Antibody Fv variants against acylphosphatase

The surface of acylphosphatase covered by the modelled antibody Fv comprised a helical stretch, the loops beside it and a few strand residues, with a mixture of hydrophobic, polar and charged side chains. All structures and binding effects described here were computed rather than measured.

Target sequence: MKKAVRMYIDGTIQDVFFRGFVKENAERHNVKGFVRNLEDGRVEIFLEGNIDDVNKVVELCKKGPKHSQIKGIDMRPEKFQDFKTFKILHI

Starting Fv: VH: QITLKESGPTLVKPTQTLTLTCTFSGFSDTGVITMDSWIRQPPGKALEWLASIANYDDWNYNPSLKSRLTVTKDTSKNQVVLTMTNMDPVDTATYYCARRIMRSNHYWGQGTLVTVSS VL: DIQMTQSPSSLSTSVGDRVTITCRASQDIGIYLAWYQQKPGKAPKLLIYDATSLRSGVASRFSGSGSGTDFTFTISSLQPEDVATYFCQQLRKAPYTFGQGTKLEIK

Modelled complex:
Amino acid sequence: MKKAVRMYIDGTIQDVFFRGFVKENAERHNVKGFVRNLEDGRVEIFLEGNIDDVNKVVELCKKGPKHSQIKGIDMRPEKFQDFKTFKILHI
Amino acid sequence: QITLKESGPTLVKPTQTLTLTCTFSGFSDTGVITMDSWIRQPPGKALEWLASIANYDDWNYNPSLKSRLTVTKDTSKNQVVLTMTNMDPVDTATYYCARRIMRSNHYWGQGTLVTVSS
Amino acid sequence: DIQMTQSPSSLSTSVGDRVTITCRASQDIGIYLAWYQQKPGKAPKLLIYDATSLRSGVASRFSGSGSGTDFTFTISSLQPEDVATYFCQQLRKAPYTFGQGTKLEIK
Repeated sequence: MKKAVRMYIDGTIQDVFFRGFVKENAERHNVKGFVRNLEDGRVEIFLEGNIDDVNKVVELCKKGPKHSQIKGIDMRPEKFQDFKTFKILHI
Repeated sequence: QITLKESGPTLVKPTQTLTLTCTFSGFSDTGVITMDSWIRQPPGKALEWLASIANYDDWNYNPSLKSRLTVTKDTSKNQVVLTMTNMDPVDTATYYCARRIMRSNHYWGQGTLVTVSS
Repeated sequence: DIQMTQSPSSLSTSVGDRVTITCRASQDIGIYLAWYQQKPGKAPKLLIYDATSLRSGVASRFSGSGSGTDFTFTISSLQPEDVATYFCQQLRKAPYTFGQGTKLEIK
């Protein structure tokens, strides 16, 4: 059973350490999509894959790596986009 | 205690390619996300960021120098290598490597002065 | 590119005095700012990250404040060992630019 979600995270998280954390956990759980910084200071994450794997990665992203400060999370269901890998999108 | 050591030539001629190696020692970075940077400081002038590379697919170059720069990382050797082509006397500077571990930890090498002169 | 304008460029003051150094960013950088201390002939040393957070092991007389475009670095009571040049660096967007530095001396 498959799931796709889009997350918007606010906090002190627009750095290489947060993006690396997301990519590493997505790849470990065979979840596809992307992570990118937004100009408004949030991070956008798209996750798609098996429902259990996506749920695991979502929970990890809600915690973040050490020294991250998560202020808010907005998450919505999405249509499957059929990503082949997990990408970091550069600004 | 992490130490960083820059190595490479201290004198290069104009148009030559500079290759500098940063060697990390005294700490294991296994399972830790790091960001490694090259920064230079011309004598008596401000620091200039050149490039950064994480221990995964996330890197960035100073746009004004991007065509001249290549940064590679070899985690098995604990090394980050900077290559800078077409050196000019204005590129004379002390070159530093630096490592960030998380947002709170930042370590710099001693720096190496590279002089570009005929 | 984001320009970092640091002031003053040099400062001479007495032991025990309060020191204030400012950095202004040409664009909003949120809290993505670091402050460094550099002594002659030495590499920079990180003092403050995320604009306000003191690095572990750094003396409590150092502090930072601000967000967005205007940032302040303060030494509450200057000590002789604080003679150095101080730099800010923005870490929001590449190129990760530095301020020109403030040379701090004791009268």

Binder residues are marked heavy or light, and numbering runs sequentially along each chain. Each design was compared with the parent, meaning the best design up to that point, and only helpful mutations were carried forward.

Heavy D57M, in CDR-H2, was predicted to be harmful. It exchanged a short acid for a flexible hydrophobic side chain, but neither this design nor the starting Fv could be placed reliably on the target, so no contact explained the result.

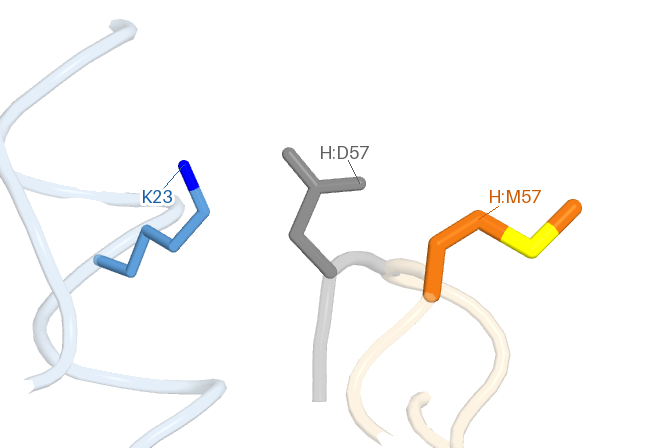
Heavy D57M is shown with target K23, with the old side chain in gray, the new one in orange and the target residue in blue. Throughout, dashed lines are the polar contacts of just the one model drawn; the text goes by what most predictions agree on, which may be fewer bonds.

In CDR-H3, heavy S104N was predicted to be harmless, ranking about level with the parent. The new amide only grazed target H67, and the position of the original serine was uncertain. This exchange of small polar residues appeared to add little.

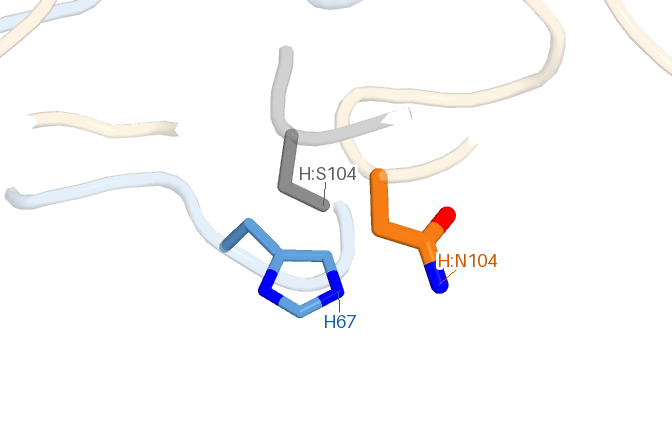
Heavy S104N is shown with target H67.

The prediction for light R92H, in CDR-L3, was harmful. Histidine is shorter than arginine and usually uncharged, but with both complexes poorly defined, the loss could not be assigned to reach or charge.

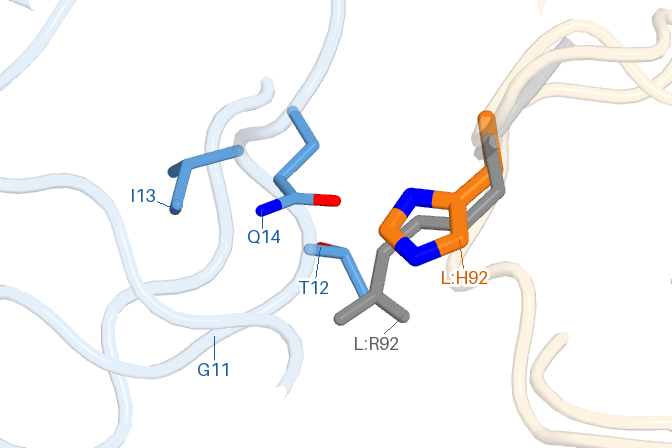
Light R92H appears with target G11, T12, I13 and Q14, with the old binder laid onto the new pose.

Light Y32H, which put a smaller, more polar ring into CDR-L1, was also predicted to be harmful. The placement of the Fv remained too uncertain for contacts to be compared.

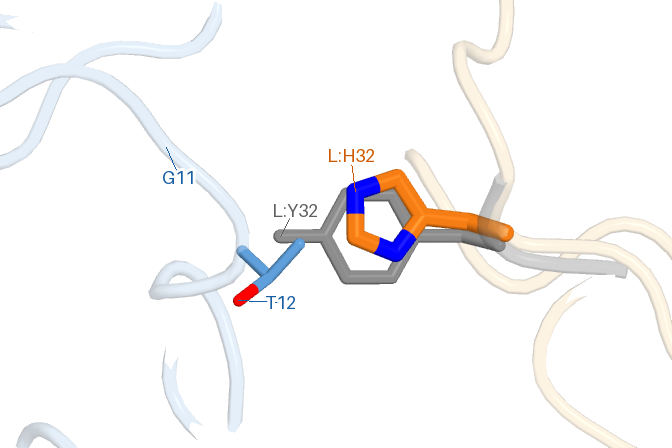
Light Y32H appears with target G11 and T12, with the old binder superimposed on the new pose.

Heavy I33L, in CDR-H1, was predicted to be harmful, although it only moved the branch point of a hydrophobic side chain. Shape may therefore have mattered here, but neither model was reliable enough to show how.

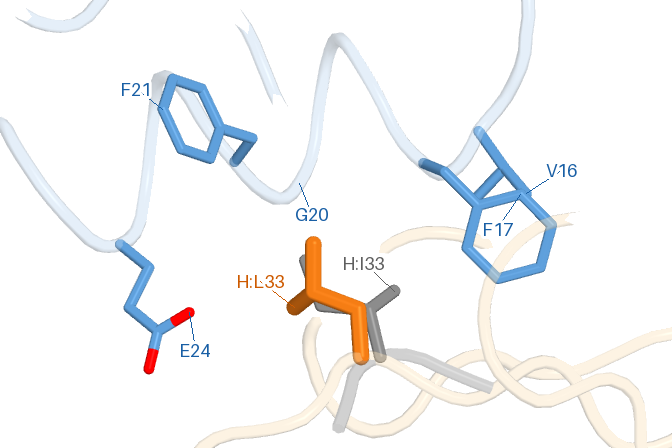
Heavy I33L is drawn with target V16, F17, G20, F21 and E24.

Light R92F came out as harmless in the prediction. Whereas the arginine had no dependable placement, the phenylalanine brushed target Q14. That marginal contact brought no evident advantage, and arginine was retained.

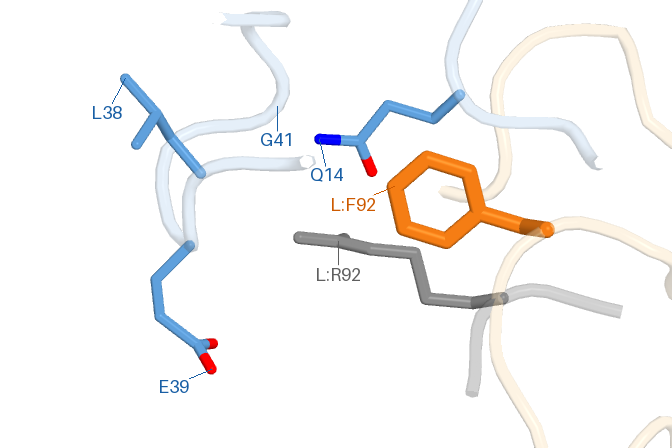
Light R92F is shown with target Q14, L38, E39 and G41.

A harmful effect was predicted for light Y32K, which replaced the aromatic ring with a flexible, positively charged chain. Lysine thus joined histidine below tyrosine, again without a trustworthy model of the interface to explain why.

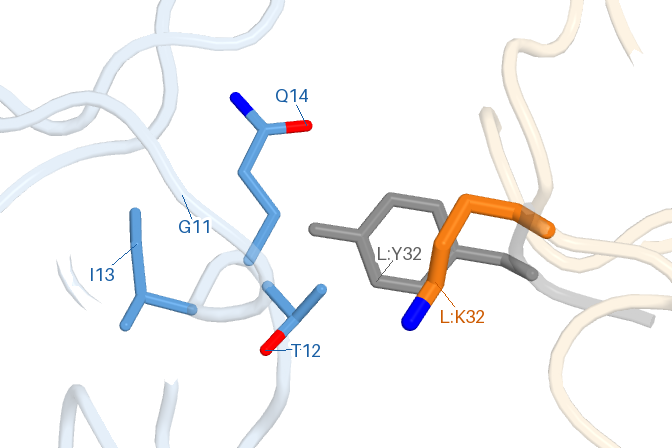
Light Y32K is drawn with target G11, T12, I13 and Q14.

Heavy D57L was predicted to be harmful. The complex remained unresolved, but both hydrophobic replacements had now fared worse than aspartate, suggesting a preference for charge or polarity at this position.

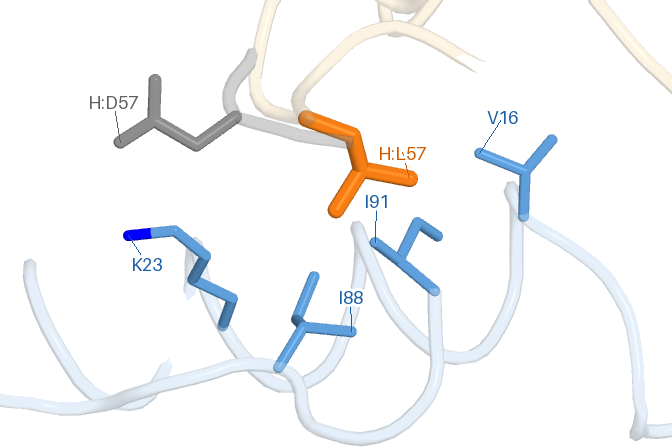
Heavy D57L appears with target V16, K23, I88 and I91.

Heavy I101D, in CDR-H3, was predicted to be very helpful, and this design became the parent. The previously ill-defined complex now had a recognizable interface, yet the aspartate itself made only glancing contact with target F17. Direct contact therefore did not explain so large a gain. Replacing a hydrophobic residue with a readily solvated one may have favored a loop conformation that presented its neighbors to the target.

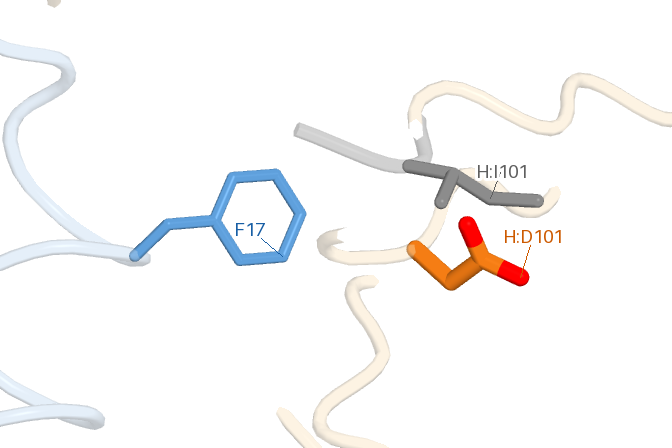
Heavy I101D is shown with target F17.

In CDR-L3, light A94H was predicted to be very harmful. The alanine had formed a hydrogen bond to target D15 through its backbone. Histidine bonded to D15 through its side chain instead, and a hydrogen bond between heavy D58 and target H90 disappeared. Accommodating the larger residue may have shifted the Fv enough to disturb the other chain.

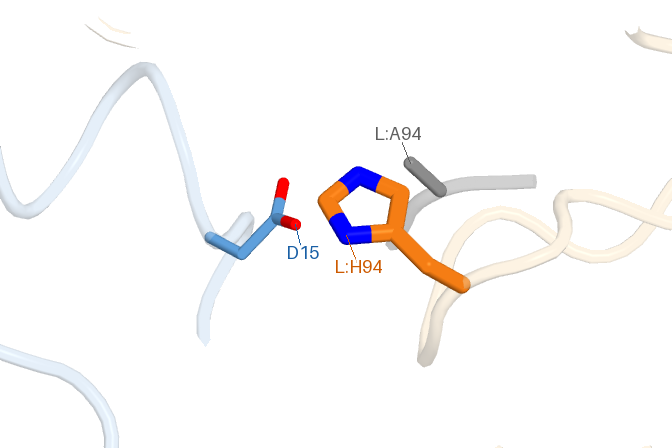
Light A94H is shown with target D15.

Removing a nearby ring with light Y96A was predicted to be harmful. The tyrosine had both rested against target D15 and hydrogen-bonded to it, whereas alanine kept no consistent target contact. The backbone bond from light A94 to D15 was also lost, suggesting that the truncation loosened the loop around this acid.

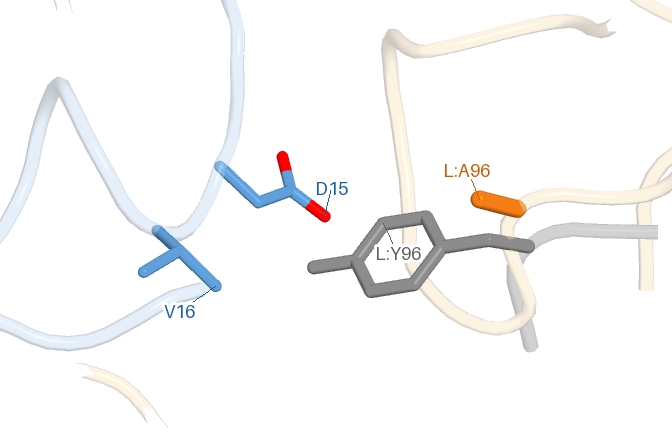
Light Y96A is drawn with target D15 and V16.

Heavy R100I, in CDR-H3, was predicted to be helpful and was carried forward. Both side chains lay against target F17, but a compact hydrocarbon plausibly suited that phenyl ring better than a long chain whose charge needed solvation. Elsewhere, the backbone of heavy W59 gained a hydrogen bond to target H90, while heavy M35 lost its packing against F17, so a wider adjustment may have contributed.

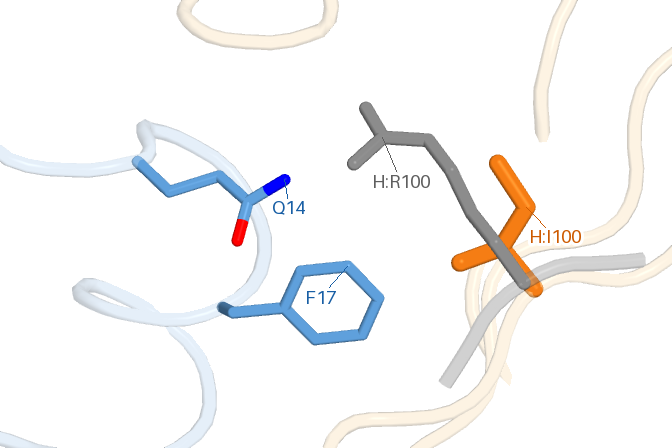
Heavy R100I appears with target Q14 and F17.

For light G30H, in CDR-L1, the predicted effect was harmless. Glycine had scarcely reached target T12, while histidine packed against target T12 and Q69 and hydrogen-bonded to the backbone of H67. However, light R92 lost its bond to the backbone of target G11. The gains and the loss apparently offset one another, and glycine stayed.

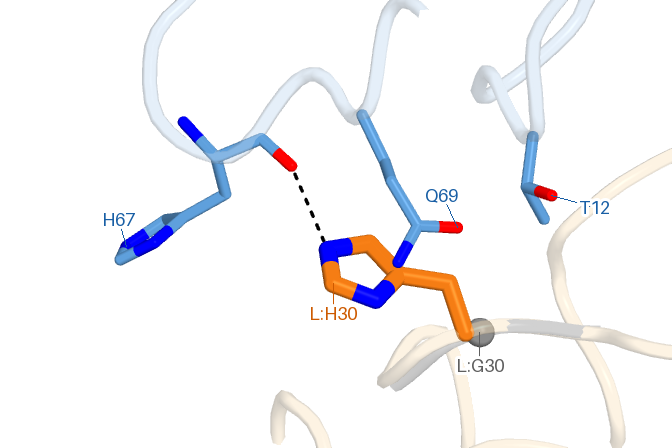
Light G30H is shown with target T12, H67 and Q69.

Light Y32W was predicted to be helpful and entered the parent. Tyrosine had lain against target I13, Q14 and H67, with a hydrogen bond to the H67 backbone. Tryptophan kept that packing, extended it to T12 and hydrogen-bonded to Q14 instead. The broader ring seemed to bridge the two target loops well enough to outweigh the loss of the bond between heavy W59 and target H90. A preference for a large aromatic surface also fitted the results for histidine and lysine, although those came from an earlier parent.

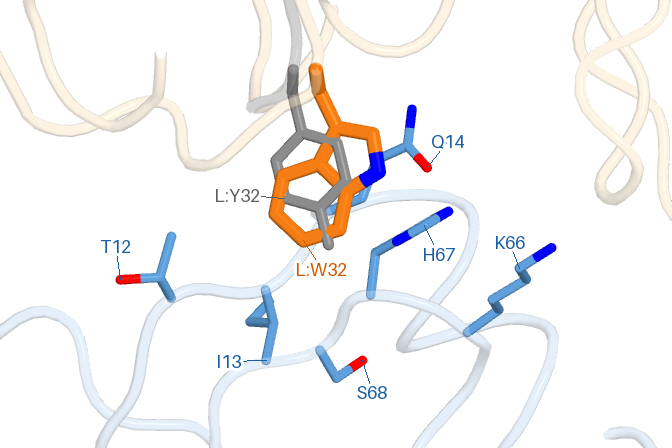
Light Y32W is drawn with target T12, I13, Q14, K66, H67 and S68.

In CDR-H2, heavy Y56T was predicted to be helpful and was kept. Tyrosine had contacted target G20, K23 and I88 and hydrogen-bonded to the backbones of V16 and G20. Threonine packed only against G20, but its backbone formed a hydrogen bond to K23. In addition, heavy D57 gained a salt bridge with target K23, and heavy W59 recovered its backbone bond to target H90. The smaller residue probably let the loop settle against the helix, giving up contacts of its own while improving those of its neighbors.

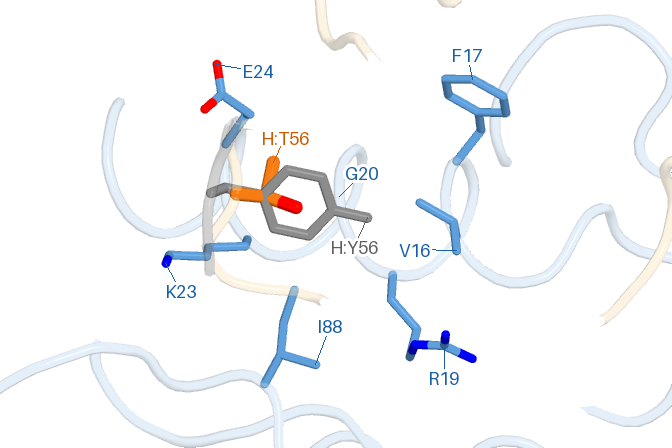
Heavy Y56T appears with target V16, F17, R19, G20, K23, E24 and I88.

Light Y96N was predicted to be harmless, leaving the parent unchanged. Asparagine had no persistent target contact in place of the tyrosine's packing and hydrogen bond with target D15. The backbone bond from light A94 to D15 and a salt bridge between light D28 and target K71 were lost too. The contacts did not explain why asparagine was tolerated when alanine, in an earlier parent, was not.

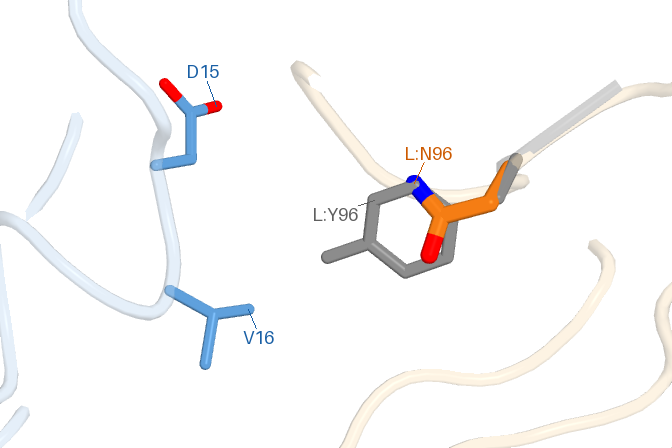
Light Y96N is shown with target D15 and V16.

The prediction for heavy T56I was harmful. Isoleucine preserved the contact with target G20 and reached I88, and heavy D58 gained packing against target V16, but the backbone hydrogen bond to target K23 was gone. Both isoleucine and tyrosine touched I88, lacked that bond and ranked below threonine, suggesting that the polar interaction mattered more than extra packing.

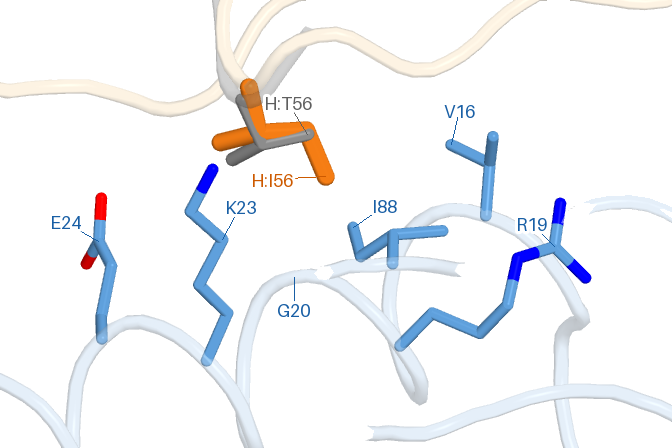
Heavy T56I is drawn with target V16, R19, G20, K23, E24 and I88.

Heavy N60H, also in CDR-H2, was predicted to be harmless and was not adopted. Asparagine had only skimmed target V16 and R19, whereas histidine hydrogen-bonded to R19. The new bond may have done little more than replace interactions with water.

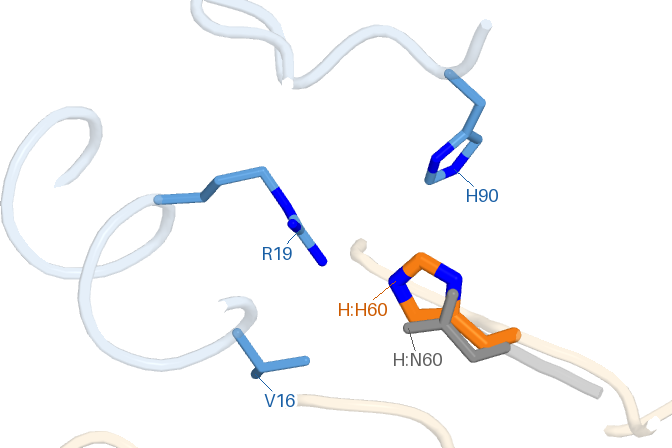
Heavy N60H appears with target V16, R19 and H90.

The best design overall combined heavy Y56T, R100I and I101D with light Y32W. It ranked far above the starting Fv, and its interface was predicted with confidence.

Its sequence was: VH: QITLKESGPTLVKPTQTLTLTCTFSGFSDTGVITMDSWIRQPPGKALEWLASIANTDDWNYNPSLKSRLTVTKDTSKNQVVLTMTNMDPVDTATYYCARIDMRSNHYWGQGTLVTVSS VL: DIQMTQSPSSLSTSVGDRVTITCRASQDIGIWLAWYQQKPGKAPKLLIYDATSLRSGVASRFSGSGSGTDFTFTISSLQPEDVATYFCQQLRKAPYTFGQGTKLEIK

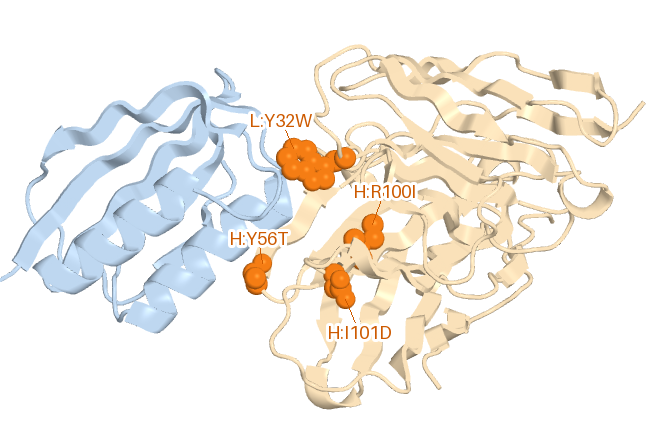
The whole final complex is shown with the target in pale blue, the binder in pale orange and the side chains that differ from the start as orange spheres.

Against this target, the predictions favored hydrophobic packing on the helix, flanked by polar contacts. Heavy I33, I100 and M102 gathered around target F17, and heavy M35 covered target V16. Heavy position 101 strongly favored aspartate over isoleucine despite making little contact. In CDR-H2, the preferred arrangement was a small polar residue at heavy 56, acids at heavy 57 and 58 to pair with target K23 and R19, and heavy W59 against target H90.

On the light chain, the predictions favored a broad aromatic ring at position 32, spanning target T12 to Q14 and H67. Light R92 bonded to the target backbone at G11 and I13, light D28 paired with target K71, and light K93, A94 and Y96 surrounded target D15, with a small side chain preferred at light 94. The changes to avoid were hydrophobic replacements at heavy 57, bulkier residues at heavy 56, leucine at heavy 33, histidine or lysine at light 32, histidine at light 92 or 94, and alanine at light 96. An added contact alone did not reliably improve predicted binding, so each side chain was best judged together with its effects on the rest of the interface.